Sequence changes in a minibinder against the flagellar motor switch protein FliN

The starting design is a 91-residue minibinder that lies along exposed strands of its target, the flagellar motor switch protein FliN. Every structure and binding outcome described here is computed rather than measured.

Target sequence: MSAAVSPQNLDLVLDVPVNLSIELGSCQLPMREVLQLQVGSVVQLDKPADAPVDLLVNGKLIARGEVVVIEDRFGVKITEVIGGTQPA

Starting design: MSRRERRRLLELLAKALGFKVSEDGSWAEIPLRLPLSSLEPSEVFESAEELRKKYGKDIKAFRFPLDEDISLYIYIPRSGKKPKIFIAIDA

This is the structural model for those sequences.
């Protein structure tokens, strides 16, 4: 009974898609500058690259963390969980 | 870029990011909020050559497609004290 079912079988259930978003920061621009955005425009965000970013599910903030790059892939190292299980 | 092309670009950006426009319409706050699964690894493009010269290999780049021609590029410096994130619009 227990030998036929392993924890790895649960990975298929955990593959249910969710709409995971990240908010990296923001910028404030005068509308005259917004209206001048075009191909070739570069804009600086207000938040430092190493500051915590917001992680959202279906538009709801669930966690904050640090942006990391692992093998040239975008990642987030969670440092704070919002309104969920209590942090350790 | 024509006025129609610019309007289309602004509509793509607003749909992807959302704008919070001030009550009198004089300024906007633009959050960079993106689906995590849509960020793809990229190279630093020529439109951001100054960033490449400043940071060399210590900058990582990610692409978020807006449509079949235009993308946002997110440039994340990995060196310096409290470096800032940059976004670029490029085709």
């Amino acid at each position: 009974m227990s030998a036929a079912v392993s924890p790895q079988n649960l990975d298929l259930v955990l593959d249910v898609p969710v709409n995971l978003s990240i908010e990296l920061g923001s910028c404030q621009l005068p509308m005259r500058e917004v209206l001048q955005l075009q191909v070739g425009s570069v804009v600086q965000l207000d938040k430092p690259a190493d500051a915590p970013v917001d992680l959202l599910v279906n538009g709801k903030l669930i966690a904050r963390g640090e942006v990391v790059v692992i093998e040239d892939r975008f990642g987030v190292k969670i440092t704070e969980v919002i309104g969920g299980t209590q942090p350790a | 870029m024509s006025r129609r092309e610019r309007r289309r670009l602004l509509e793509l950006l607003a749909k992807a990011l959302g704008f919070k426009v001030s009550e009198d319409g004089s300024w906007a706050e633009i959050p960079l909020r993106l689906p995590l699964s849509s960020l793809e690894p990229s190279e630093v493009f020529e439109s951001a050559e100054e960033l490449r010269k400043k940071y060399g290999k210590d900058i990582k780049a990610f692409r978020f497609p807006l449509d079949e021609d235009i993308s946002l590029y997110i440039y994340i410096p990995r060196s310096g004290k409290k470096p800032k994130i940059f976004i670029a619009i490029d085709a």

The binder's second strand and its flanking loops form backbone hydrogen bonds along target L20 to M31. Another binder segment, P83 to I89, pairs with target residues between G40 and A49. The binder's first helix rests against target V34, L35 and Q38, while its third and fourth strands cover target V67, V69 and F74. Each mutant is built on, and compared with, the best design so far, called the parent sequence.

1. F62->D + R78->N is predicted to be highly detrimental to binding, relative to the parent sequence. Binder F62, in the third strand, sits against target V69 and F74, while loop residue R78 only grazes target V67. The mutant cannot be placed reliably, so its contacts are unknown. Putting a charge on a hydrophobic patch is a plausible cause, although neither swap is tested alone.

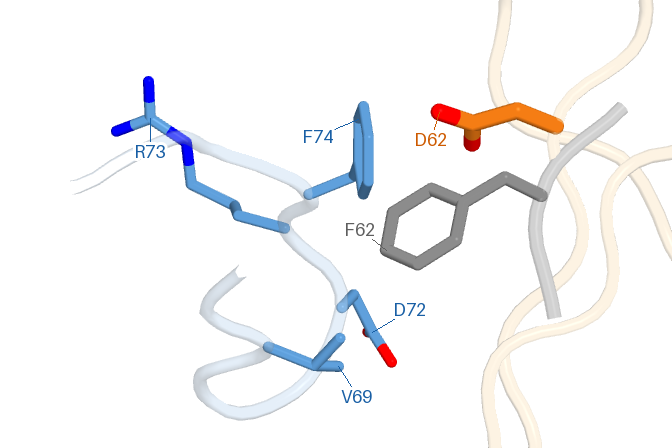
F62->D near target V69, D72, R73 and F74, with the old side chain gray, the new one orange and target residues blue. These views use one predicted model apiece and draw its polar contacts as dashes; the text follows the consensus of the predictions, so the two can differ.

2. For P31->T + L32->I, the predicted call is enhanced binding. Both positions lie in the binder's second strand. T31 settles against target E23, which proline only brushed, and I32 keeps the backbone bonds to target L24 and G25 and the packing with target L24 and L45. Beta-branched residues generally suit strands, which may outweigh some packing lost elsewhere. This mutant becomes the parent sequence.

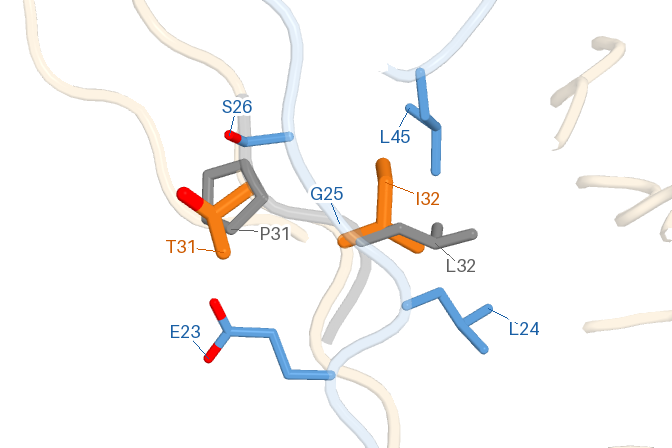
P31->T and L32->I beside target E23 to S26 and L45.

3. Calculations indicate that I32->N + P35->Y disfavors complex formation. In the binder's second strand, N32 retains isoleucine's contacts, and Y35 reaches target N19, whereas proline skimmed target L20 and S21. The contacts alone do not explain the decline, but burying a polar amide against target leucines may be costly. The parent sequence stays.

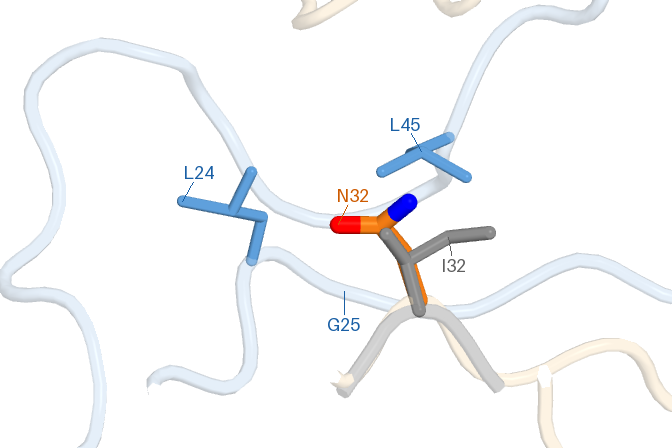
I32->N beside target L24, G25 and L45.

4. By the model's reckoning, the L34->F + I85->P mutant is a weaker binder than the parent sequence. Binder strand residue 34 keeps its backbone bond to target I22, and loop residue 85 still meets target L45 and A49. Nearby, binder P83 loses packing with target A49, and binder K84 trades its hydrogen bond to target D46 for packing. Proline may distort this loop, though F34 could contribute. Neither swap is kept.

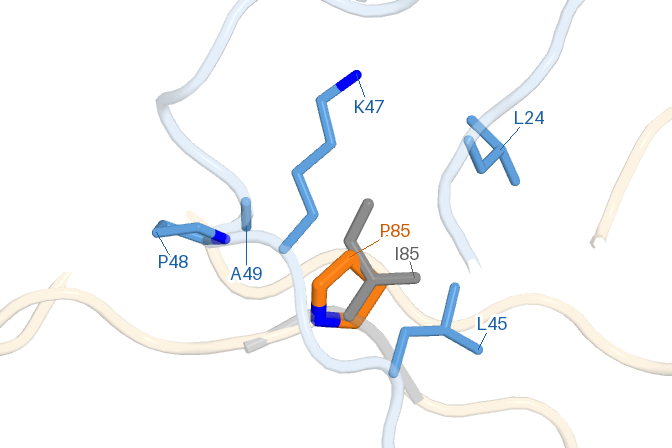
I85->P among target L24, L45 and A49.

5. R6->E + L9->M is expected to yield a binder about equivalent to the parent sequence. Both sit in the binder's first helix. Position 6 has only glancing contact with target L35 before and after, and M9 takes over leucine's place against target Q38. The charge reversal probably matters little because it is peripheral. The parent sequence is retained.

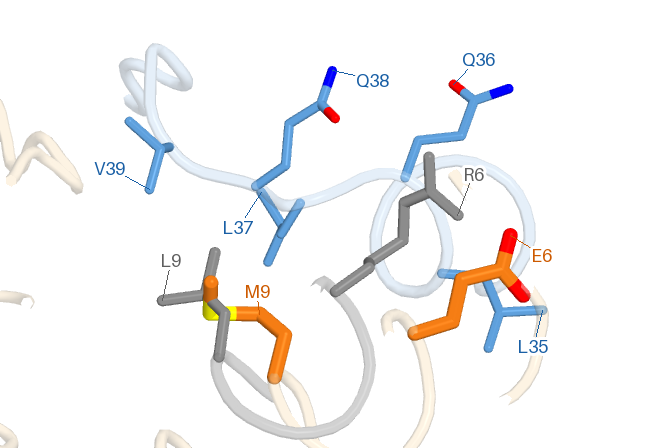
R6->E and L9->M facing target L35 to V39.

6. S26->M + A28->V is predicted to be roughly neutral for binding. Binder loop position 26 and strand position 28 keep their backbone bonds to target M31 and L29, respectively. V28 adds packing against target M31 and V34, yet the pair brings no clear gain and is not carried forward. Backbone pairing may be the main job of these positions.

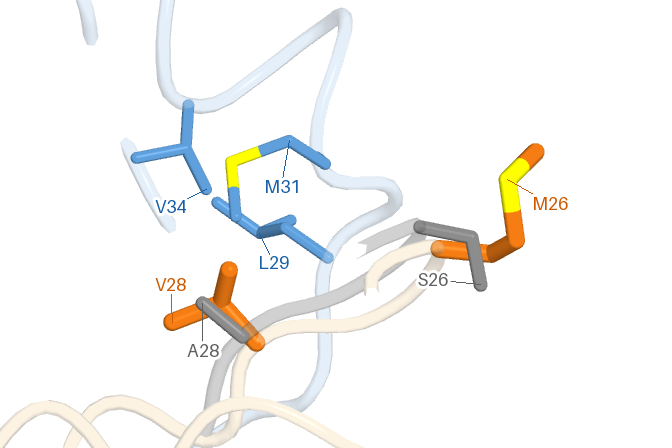
S26->M and A28->V near target L29, M31 and V34.

7. For A28->P + I85->P, the predicted call is greatly reduced binding. The prolines keep backbone bonds to target L29 and L45, but binder S26 loses its bond to target M31, and packing against target E23 and V67 thins. Proline restricts the backbone and lacks an amide hydrogen, so placing one in each pairing segment may strain both. The parent sequence stands.

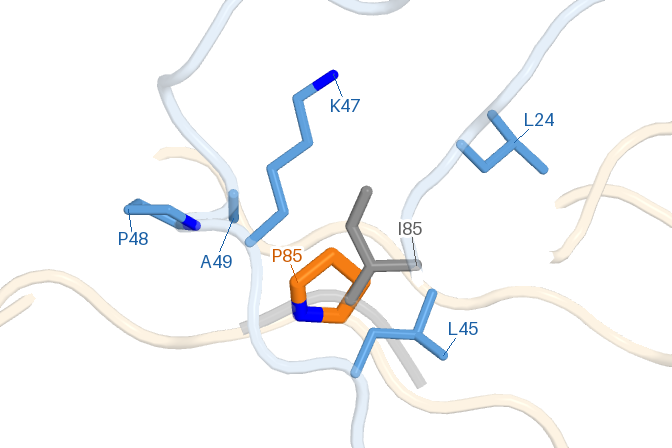
I85->P with target L45, K47, P48 and A49.

8. Calculations indicate that I85->W + F86->R is about neutral toward complex formation. Binder W85 keeps the old contacts and also reaches target L24. R86, in the binder's fifth strand, still lies against target V42 and Q44 and adds a hydrogen bond to the latter. These gains may be offset as binder I76 leaves target V67 and binder P83 loses packing with target A49. Neither swap is adopted.

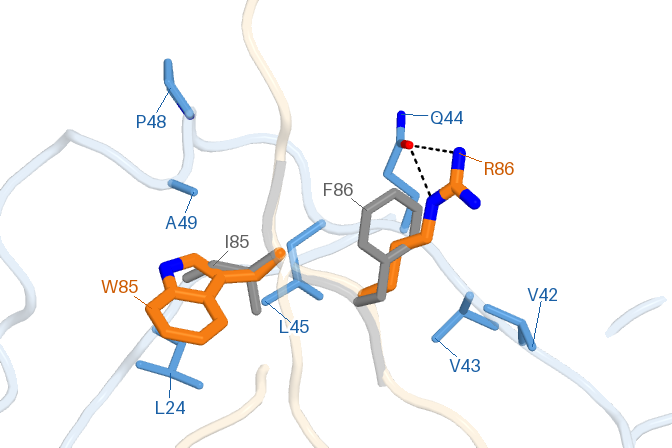
I85->W and F86->R against target L24, V42, Q44, L45 and A49.

9. By the model's reckoning, the L39->I + K60->Y mutant is a stronger binder than the parent sequence. Binder loop position 39 touches target F74 with either side chain. In the third strand, K60 by now only grazes target V69, whereas Y60 spreads over target V67, V68 and V69. An aromatic ring covering these valines is the likelier explanation, though I39 may share the credit. This mutant becomes the parent sequence.

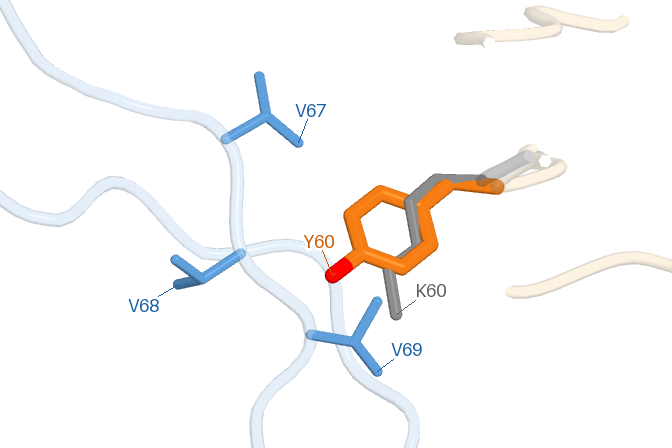
K60->Y beside target V67, V68 and V69.

10. P77->F + I85->Q is expected to yield a looser binder. P77, in the binder's fourth strand, lightly touches target A49, while F77 finds no stable partner. Binder Q85 adds contact with target P48 and a hydrogen bond to the backbone of target K47. However, binder Y60, F62 and I76 all leave target V67, and the new bond may not repay that loss. Both swaps are dropped.

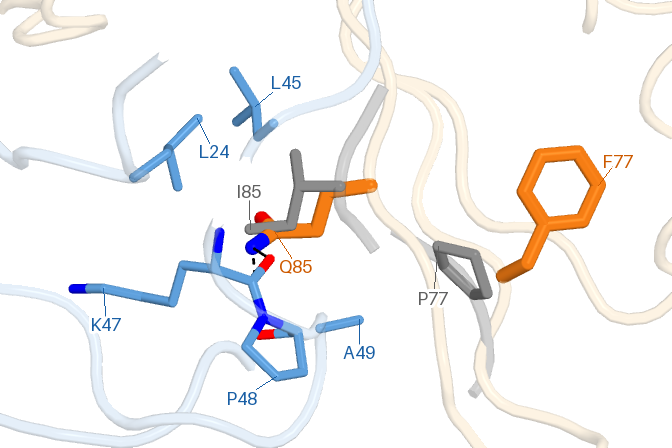
P77->F and I85->Q near target L45, K47, P48 and A49.

11. L10->F + I39->Y is predicted to be detrimental to binding. Binder helix residue 10 still meets target V34 and L35, and loop residue 39 still meets target F74. The contacts offer no clear cause; perhaps rings fit less comfortably than the smaller aliphatic side chains. The parent sequence is unchanged.

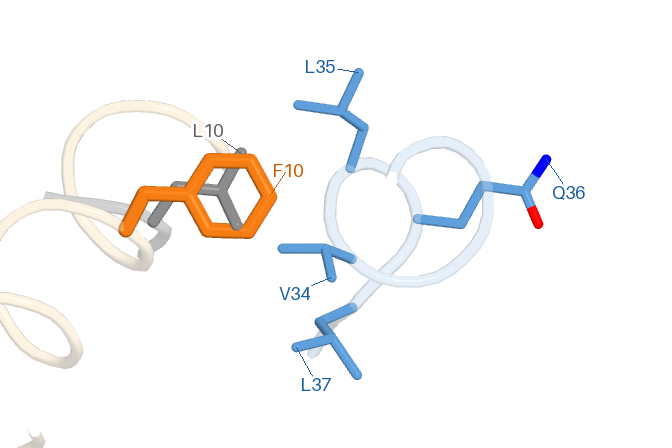
L10->F facing target V34 to L37.

12. For P35->I + I89->L, the predicted call is sharply reduced binding. Binder position 35 remains marginal to the interface. I89, in the fifth strand, lies against target L37 and Q38 and forms backbone bonds with target G40 and S41, but L89 keeps only the G40 bond. Different branching may loosen this end of the strand, although packing also fades elsewhere and I35 cannot be excluded. Neither swap is kept.

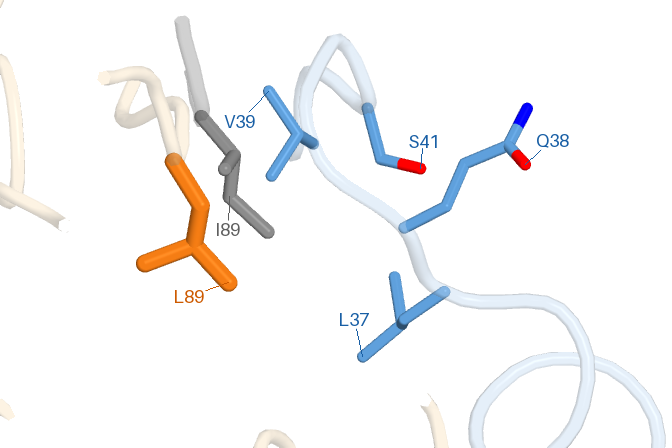
I89->L beside target L37, Q38, V39 and S41.

13. Calculations indicate that I30->L + P83->L disfavors complex formation. Both binder positions keep their backbone bonds. Strand residue L30 adds contact with target L29, while loop residue 83 shifts its packing from target A49 to V67. Binder Y60, F62 and I76 all lose that valine, suggesting that L83 displaces better partners. The parent sequence stays.

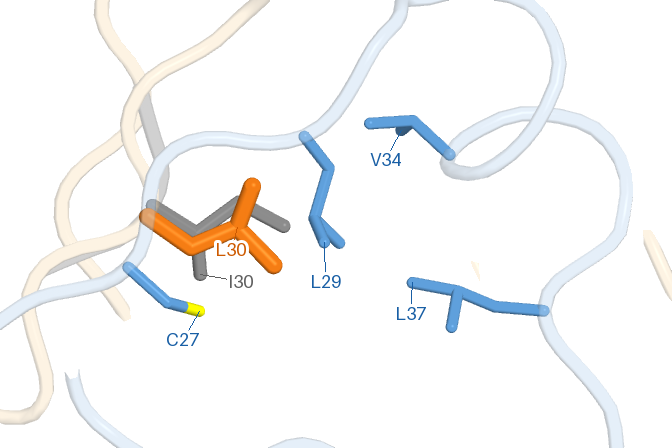
I30->L among target C27, L29, V34 and L37.

14. By the model's reckoning, the F62->R + P83->R mutant is a weaker binder than the parent sequence. Binder R62 keeps target F74 and hydrogen-bonds to the backbone of target E71, but gives up target V67 and V69. Binder R83 preserves proline's contacts with target A49. As with aspartate earlier, a charged residue at 62 seems a poor substitute for the ring. The swaps are set aside.

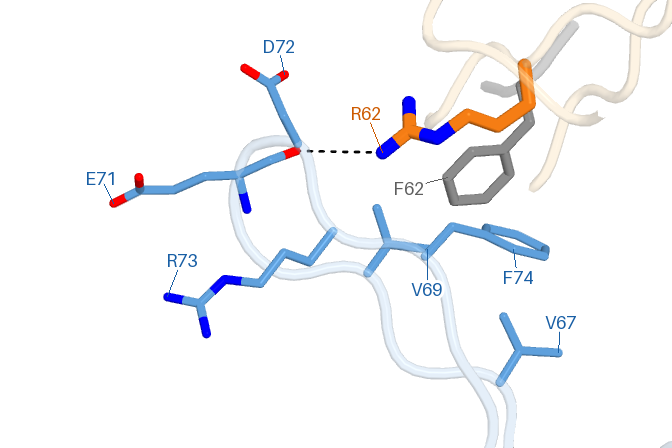
F62->R near target V67, V69, E71 and F74.

15. R6->L + I85->F, applied to the parent sequence, is expected to loosen binding. Binder L6 now rests on target L35, and binder F85 extends to target L24, V53 and V67. Meanwhile binder L10 loses target L35, and binder Y60 and F62 lose target V67. The new hydrophobic side chains may simply compete with established ones for the same surface. Neither is carried forward.

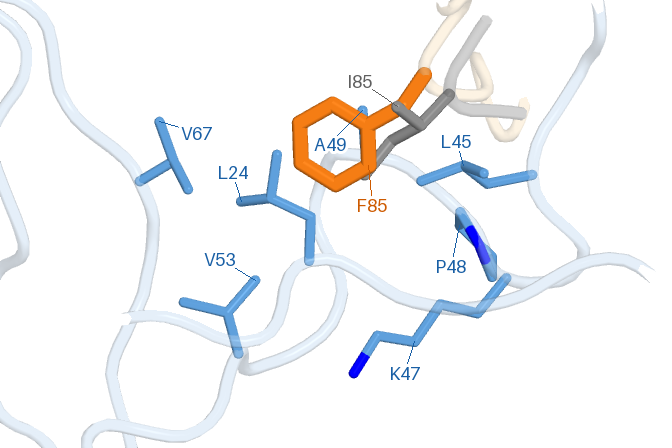
I85->F among target L24, L45, A49, V53 and V67.

16. Y60->L + F86->Y is predicted to be about neutral for binding. Binder L60 holds only V67 of the target's valine stretch, and binder Y86 meets target V42 and Q44 just as phenylalanine does. Unless the swaps offset each other, a smaller hydrophobic residue can serve at 60, and 86 again appears tolerant. The parent sequence is retained.

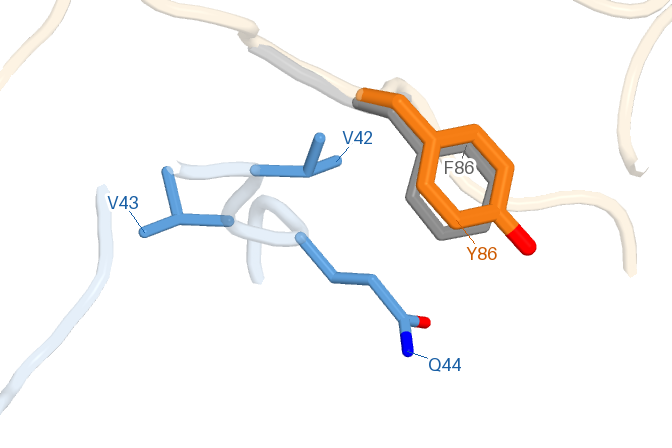
F86->Y beside target V42, V43 and Q44.

17. For L34->Y + Y60->F, the predicted call is much weaker binding. Binder Y34 keeps its backbone bond to target I22 and adds contact with target L24. Binder F60 keeps target V67 and V69 but loses V68. Since the L60 mutant also lacks that contact without clear cost, crowding at 34 is the stronger suspect. That inference fits the earlier F34 mutant, but no swap is isolated. The parent sequence stands.

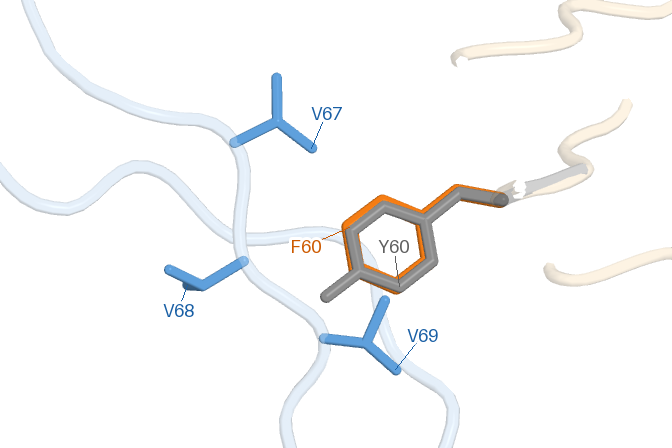
Y60->F against target V67, V68 and V69.

18. Calculations indicate that L13->F + E29->D disfavors complex formation. Binder helix residue 13 still touches target L37, but its neighbour L10 loses target L35. In the binder's second strand, the shorter D29 keeps target Q28 and no longer reaches target S26. Added bulk in the helix or lost reach in the strand could be responsible. Both swaps are dropped.

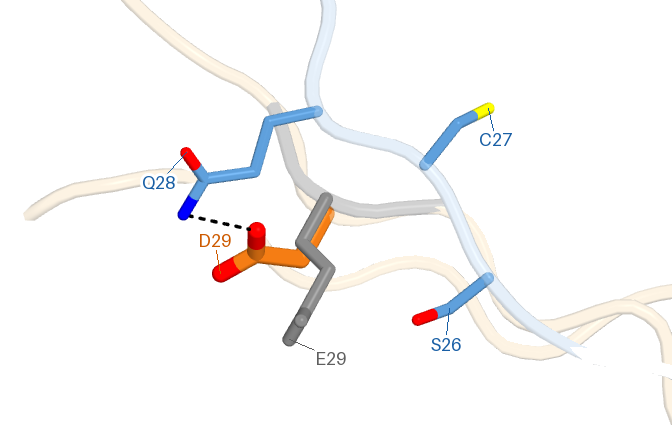
E29->D beside target S26, C27 and Q28.

The best design overall is mutant 9, which carries P31->T + L32->I + L39->I + K60->Y. It is predicted to bind far better than the starting design, and its interface is modelled with confidence.

Final sequence: MSRRERRRLLELLAKALGFKVSEDGSWAEITIRLPLSSIEPSEVFESAEELRKKYGKDIYAFRFPLDEDISLYIYIPRSGKKPKIFIAIDA

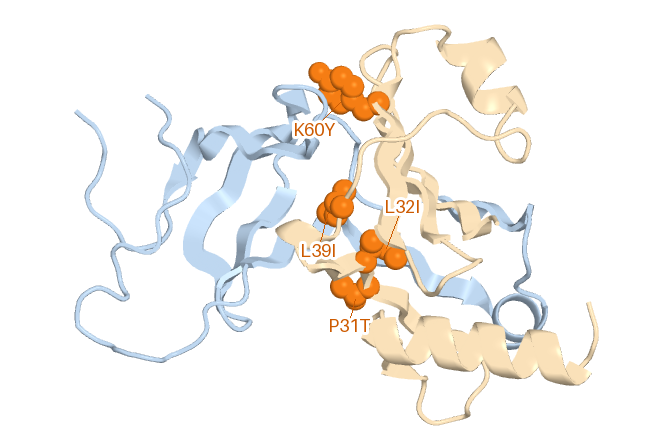
The whole final complex, with the target pale blue, the binder pale orange and side chains that differ from the start as orange spheres.

The predictions favor a binder that pairs its backbone with two stretches of FliN and covers the hydrophobic surface beside them. Because the swaps come in pairs, preferences at single positions remain inferences. Along target L20 to M31, the favored strand has beta-branched residues at binder 30, 31 and 32, with 32 nonpolar. It retains leucine at 34, the long E29, and R33, which forms a salt bridge with target E23. Along target G40 to A49, the predictions favor keeping binder P83, I85 and I89. Tryptophan at 85 is tolerated alongside R86, and position 86 accepts either an aromatic residue or arginine.

Over target V67, V69 and F74, the predictions favor phenylalanine at binder 62 and a hydrophobic side chain such as tyrosine or leucine at 60, supported by aliphatic residues at 39 and 76. They argue against charge at binder 62, proline at 28 or 85, and aromatic rings at 10, 13, 34 or 39. An added contact is not enough in itself: several mutants gain one while established side chains come away from target V67, and most of those are predicted to bind more weakly.